The starting design is a nanobody modelled against the strands and neighbouring loops of a bacterial antibiotic biosynthesis monooxygenase. All structures and binding outcomes here are computed predictions, unconfirmed by measurement.

Target: MTGAAPARFYLSGRLLCASSDEAEIVARHLTEHICLSRAESGCLSFEVTQEGDPLVWRVEECFTDRAAFELHQTRARASDWGRATSAIARVYESWEAQAEDPGAEISG

Starting nanobody: EVQLVESGGGLVQAGESLRLSCAASGSDISNYEVGWYRQPPGKQREGVAAILFSGLRIYAESVKGRFAISKANAKNTVYLQMNSLRPEDTAVYYCKVSDSLGDYWGQGTQVTVSS

Numbering is sequential along each chain, and residues are the nanobody's unless assigned to the target. CDR2 lies against the target's Tyr10, Arg58, Glu60, Trp95 and Ala97 to Glu100. CDR3 reaches the target's Arg14, Glu51 and Glu93, while framework Tyr37 meets its Glu93 and Trp95. Each design is built on and compared with the template, the best design so far.

## Design 1

What happens with phenylalanine in place of Leu56 and tyrosine in place of Arg57, both in CDR2?

Prediction: The design ranks far worse, with no reliable pose. Leu56 rests against the target's Tyr10 and Ala99, and Arg57 forms a salt bridge with its Glu100. Tyrosine cannot supply that charge, though either change could be responsible.

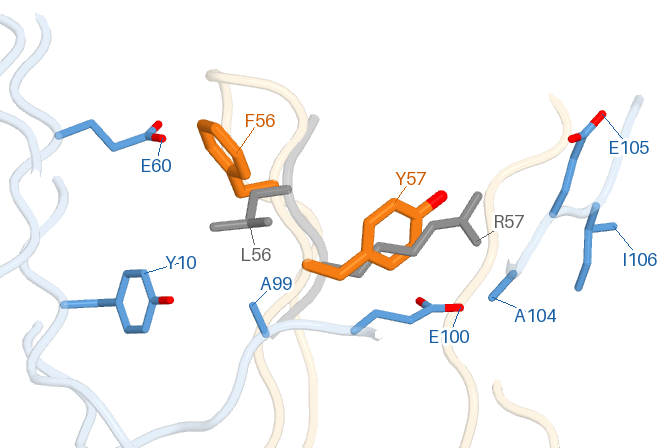
Phe56 and Tyr57 on the template's pose near target Tyr10, Ala99 and Glu100, with old side chains gray, new ones orange and target residues blue. The close-ups each come from a single predicted structure, whose polar contacts are dashed; a bond that most other predictions lack is treated as absent in the text.

## Design 2

How does serine in place of Ala50 (CDR2) fare with glutamate in place of Asp103 (CDR3)?

Prediction: By the model, binding is far less likely, and the placement is uncertain. Serine adds polarity where Ala50 meets the target's Trp95. Glutamate keeps its charge but may be too long for Asp103's salt bridge to target Arg14.

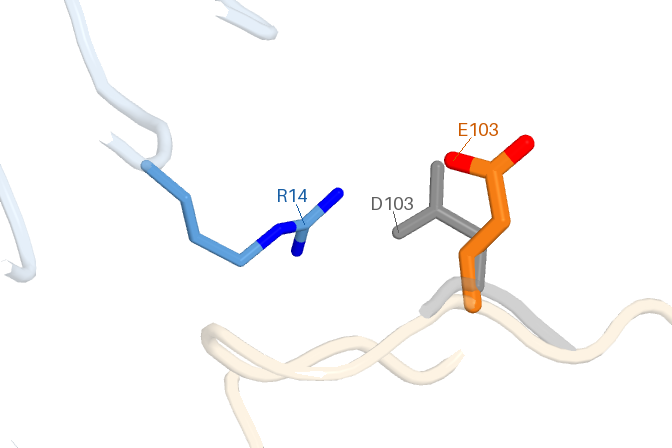
Glu103 on the template's pose beside target Arg14.

## Design 3

What about tyrosine in place of Phe53 (CDR2) and alanine in place of Gly102 (CDR3)?

Prediction: The ranking is about level, so the template stays. Tyrosine keeps phenylalanine's packing on target Arg58 and backbone hydrogen bond to target Glu60. Ala102 adds a backbone hydrogen bond to target Arg14, without evident benefit.

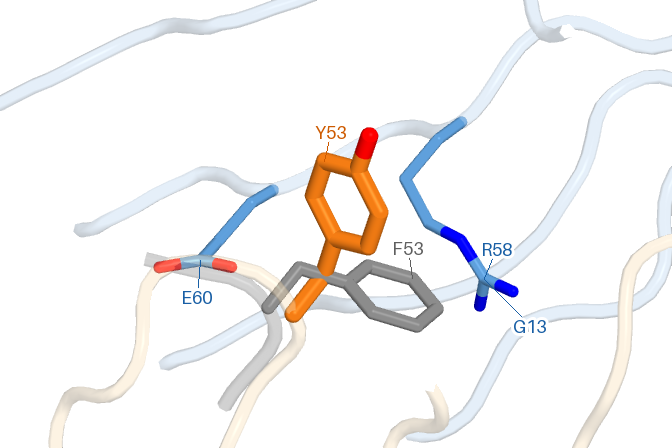
Tyr53 with target Gly13, Arg58 and Glu60.

## Design 4

What follows from aspartate in place of Leu52 (CDR2) and leucine in place of Gly102?

Prediction: This ranks far worse, without a dependable pose. Leu52 lies against target Glu60, which would probably repel aspartate. Gly102 only grazes target Arg14, but leucine might crowd the loop.

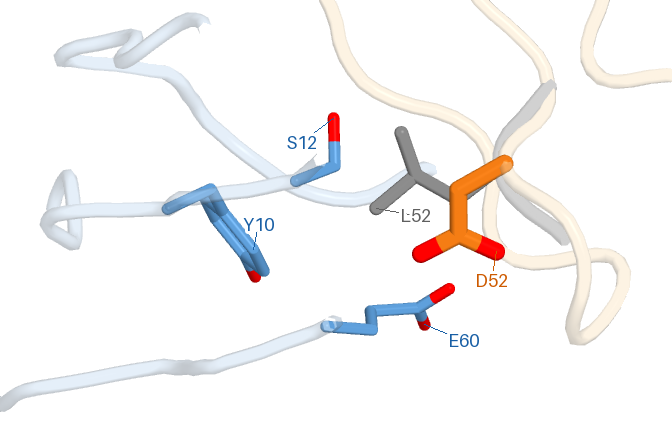
Asp52 on the template's pose near target Tyr10, Ser12 and Glu60.

## Design 5

How about tryptophan in place of Ser54 (CDR2) and glutamate in place of Asp99 (CDR3)?

Prediction: The modelled chance of binding falls sharply, and no convincing pose emerges. Ser54 hydrogen-bonds to target Glu60 through both backbone and hydroxyl, an arrangement a bulky ring may disrupt. Asp99 bonds to target Arg14 through the backbone, making it the less obvious suspect.

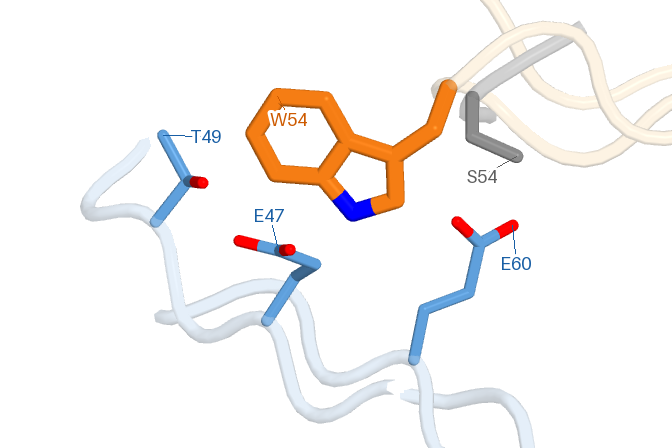
Trp54 with target Glu47, Thr49 and Glu60.

## Design 6

What comes of histidine in place of Phe53 and glutamine in place of Arg57?

Prediction: The design ranks far worse and cannot be placed reliably. Glutamine lacks the charge that pairs with target Glu100, and histidine offers target Arg58 a smaller, more polar ring.

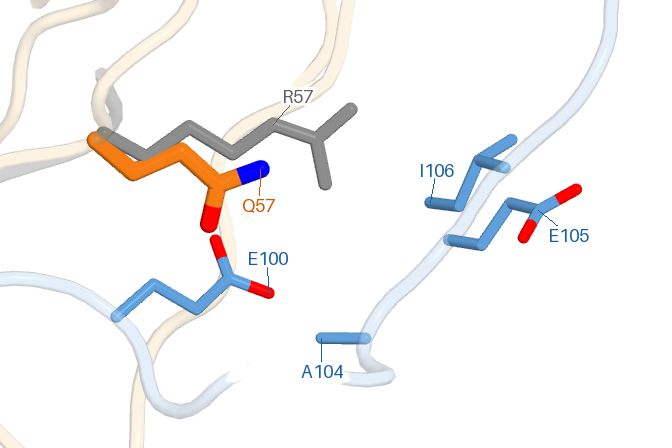
Gln57 on the template's pose near target Glu100.

## Design 7

Where does tyrosine in place of Phe53 lead with leucine in place of Tyr59 (CDR2)?

Prediction: Binding is about as likely, by the model, and neither change is kept. Tyr53 adds a hydrogen bond to target Arg14. Leu59 loses tyrosine's hydrogen bond to target Glu100 but still packs there and keeps the backbone pairing with target Gln98, suggesting the hydroxyl is dispensable.

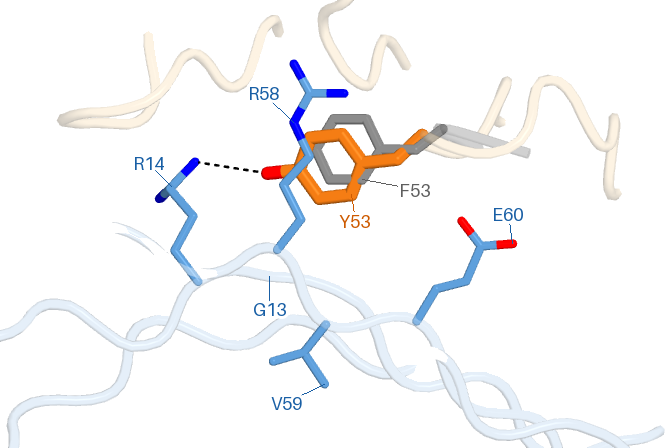
Tyr53 with target Arg14, Arg58 and Glu60.

## Design 8

What happens with alanine in place of Tyr59 and phenylalanine in place of Asp103?

Prediction: It ranks far worse, with its pose unresolved. Alanine offers little packing against target Glu100, and phenylalanine cannot form a salt bridge with target Arg14. Either loss may matter.

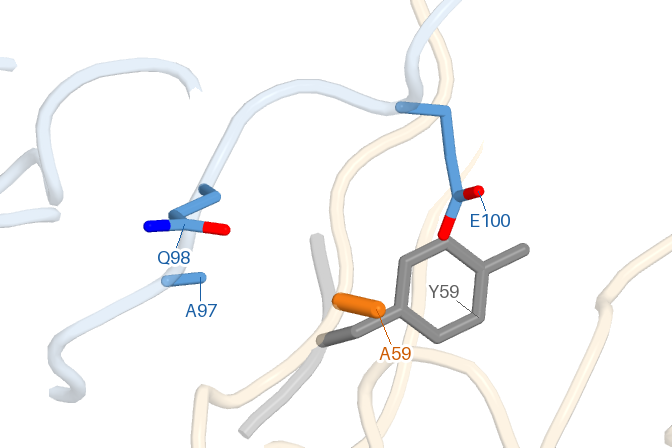
Ala59 with target Ala97, Gln98 and Glu100.

## Design 9

How does isoleucine in place of Ser54 fare with leucine in place of Ser100 (CDR3)?

Prediction: The model finds binding far less likely and gives no trustworthy pose. The serines hydrogen-bond to target Glu60 and Glu51 respectively, and hydrocarbon side chains are probably poor partners for those acids.

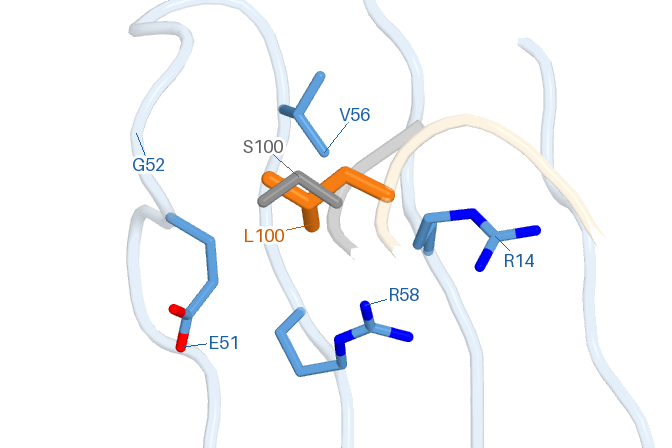
Leu100 with target Arg14, Glu51 and Arg58.

## Design 10

What about alanine in place of Leu52 and isoleucine in place of Arg57?

Prediction: The pair ranks far worse, leaving the placement in doubt. Alanine shrinks the surface meeting target Glu60, and isoleucine removes the charge facing target Glu100, a loss shared by every Arg57 replacement so far.

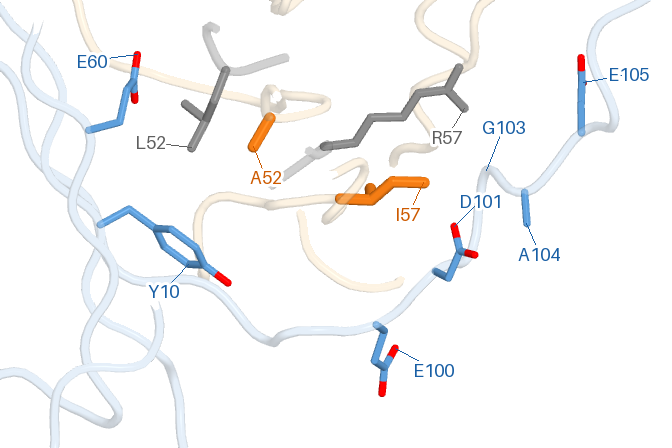
Ala52 and Ile57 with target Tyr10, Glu60 and Glu100.

## Design 11

What follows from aspartate in place of Asn31 (CDR1) and tryptophan in place of Phe53?

Prediction: The design ranks far better and becomes the template. Asn31 has no lasting contact, whereas Asp31 makes a backbone hydrogen bond to target Arg58. Tryptophan's broader ring extends the packing from target Arg58 to Gly13 and Arg14. Both changes plausibly help, although Glu33 now lies near the like-charged target Glu60.

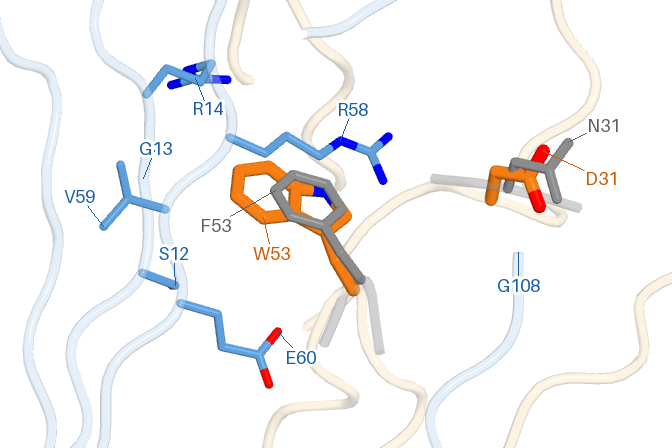
Asp31 and Trp53 with target Gly13, Arg14, Arg58 and Glu60.

## Design 12

How about histidine in place of Ile58 (CDR2) and valine in place of Leu101 (CDR3)?

Prediction: Binding is far less likely, by the model, with no settled pose. Ile58 fills a hydrophobic patch formed by the target's Tyr10, Trp95, Ala97 and Ala99, which may not suit polar histidine. Leu101 only brushes the target, so it seems the less likely cause.

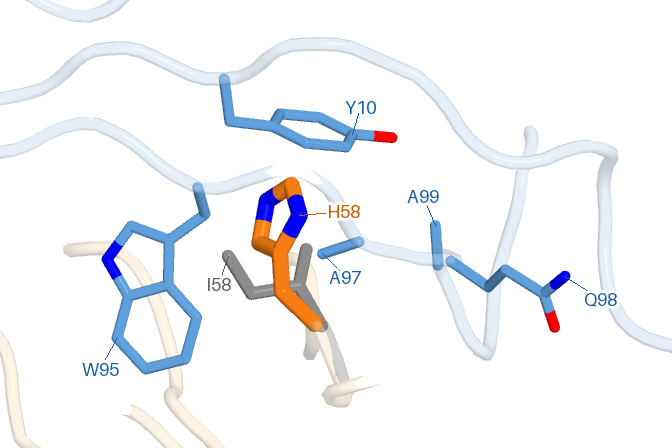
His58 on the template's pose among target Tyr10, Trp95, Ala97 and Ala99.

## Design 13

What comes of lysine in place of Glu33 (CDR1) and isoleucine in place of Asp99?

Prediction: This ranks better, and both changes join the template. Lysine keeps the hydrogen bond to target Ser12 and trades an unfavorable approach to target Glu60 for a salt bridge with target Glu93, a plausible source of the gain. Ile99 retains the backbone bond to target Arg14.

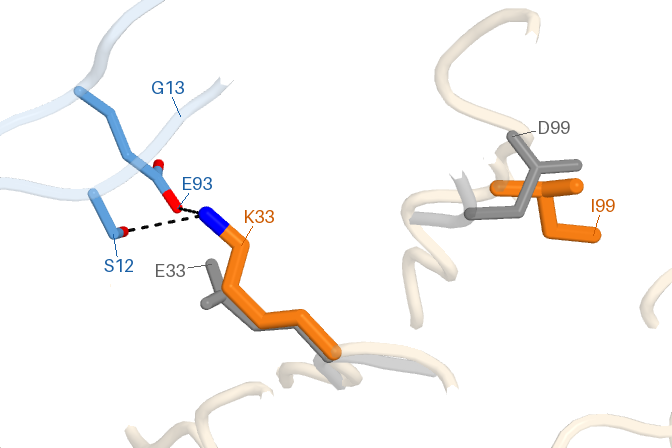
Lys33 and Ile99 with target Ser12, Gly13 and Glu93.

## Design 14

What happens with threonine in place of Ser98 and arginine in place of Leu101, both in CDR3?

Prediction: The design is more likely to bind, by the model, and becomes the template. Both old residues make only glancing contact. Thr98 packs against target Arg14, while Arg101 makes a backbone hydrogen bond to it, lies against target Leu16 and Val56, and bonds to the backbone of target Cys17. These gains apparently outweigh the lost hydrogen bonds from Ser100 to target Glu51 and Gly102 to target Arg14.

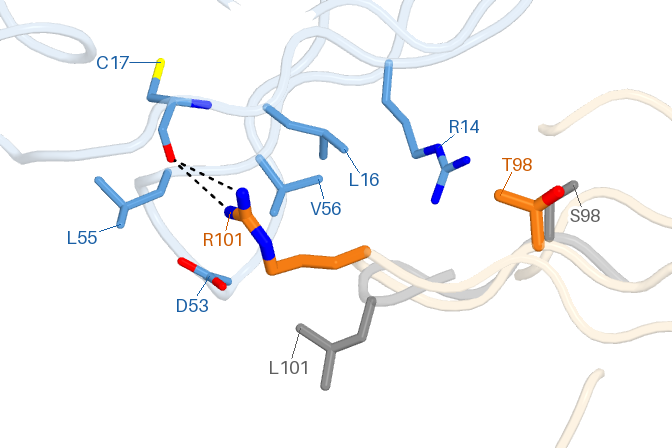
Thr98 and Arg101 with target Arg14, Leu16, Cys17 and Val56.

## Design 15

How does glutamine in place of Lys33 fare with phenylalanine in place of Trp53?

Prediction: The ranking hardly moves, so the template stands. Glutamine replaces the salt bridge to target Glu93 with a hydrogen bond. Phenylalanine covers target Gly13 and Arg58 but loses packing on target Arg14 and Glu60. Neither lysine nor tryptophan appears essential here.

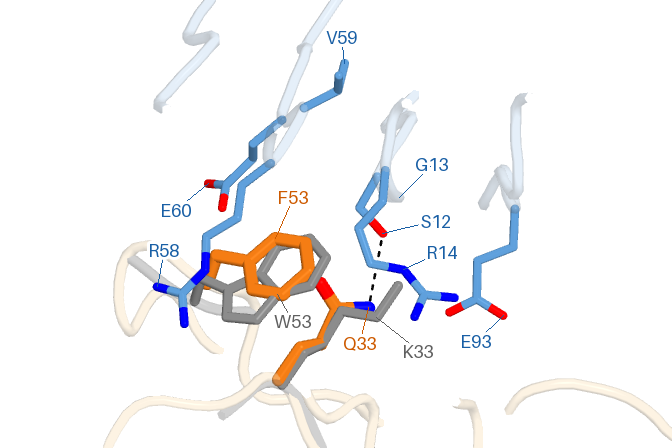
Gln33 and Phe53 with target Ser12, Gly13, Arg58 and Glu93.

## Design 16

What about tyrosine in place of Arg101 and alanine in place of Gly102?

Prediction: It ranks about the same, and the template is unchanged. Tyrosine loses the bond to target Cys17 but keeps the contacts with target Arg14, Leu16 and Val56, suggesting that reach matters more than charge. Ala102, like glycine, just skims target Arg14.

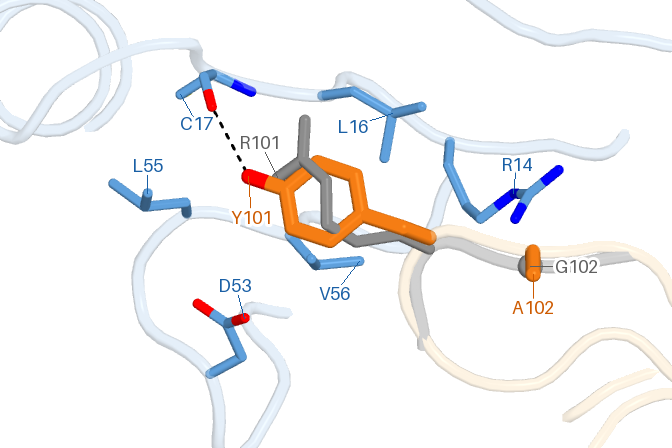
Tyr101 and Ala102 with target Arg14, Leu16, Cys17 and Val56.

## Design 17

What follows from glutamine in place of Arg101 and valine in place of Asp103?

Prediction: The design ranks worse and is set aside. Gln101 loses arginine's packing and hydrogen bonds, and Val103 loses the salt bridge to target Arg14. A new salt bridge from Asp31 to target Arg58 and the restored bond from Ser100 to target Glu51 apparently cannot compensate.

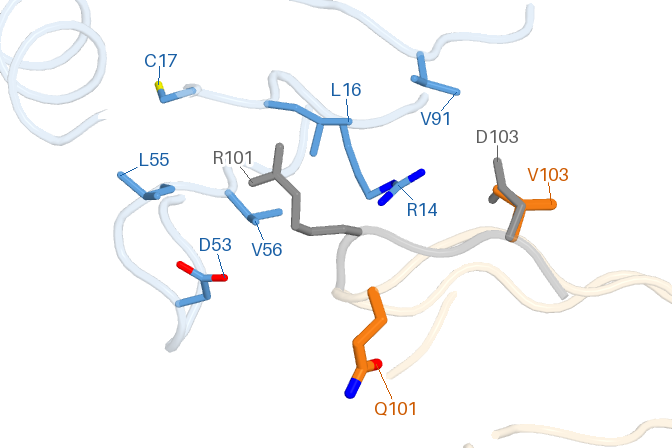
Gln101 and Val103 with target Arg14, Leu16 and Val56.

## What the target wants

Design 14 is the best overall, ranking far better than the start with a confidently predicted interface. It carries Asp31, Lys33, Trp53, Thr98, Ile99 and Arg101.

Final nanobody: EVQLVESGGGLVQAGESLRLSCAASGSDISDYKVGWYRQPPGKQREGVAAILWSGLRIYAESVKGRFAISKANAKNTVYLQMNSLRPEDTAVYYCKVTISRGDYWGQGTQVTVSS

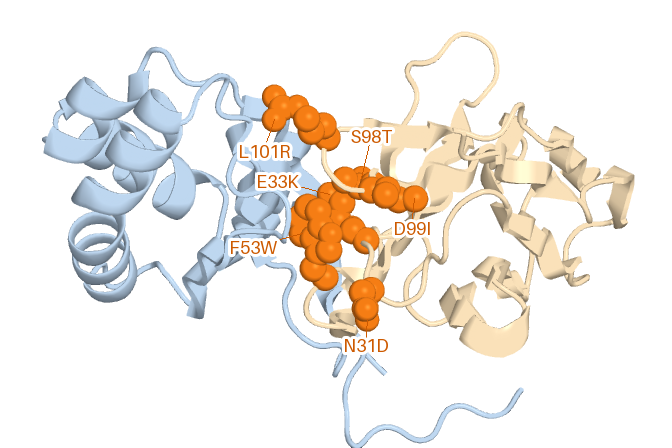
The final complex, with the target pale blue, the nanobody pale orange and the changed side chains as orange spheres.

Because the changes come in pairs, individual roles are inferred. The predictions favor a CDR2 that keeps Leu52 and Ser54 against target Glu60, Arg57 against target Glu100, and Ala50, Leu56 and Ile58 on the hydrophobic surface around target Tyr10 and Trp95. Position 53 suits tryptophan, phenylalanine or tyrosine over target Arg58, and position 59 accepts tyrosine or leucine.

Elsewhere, they favor Asp31 near target Arg58, and lysine or glutamine at 33 joining Tyr37 and Lys96 at target Glu93. In CDR3, Thr98 and Asp103 meet target Arg14, while arginine or tyrosine at 101 reaches target Leu16 and Val56. The modelled results argue against acids beside the target's glutamates, bulk at 54, a polar ring at 58, and replacing Leu52, Arg57 or Asp103.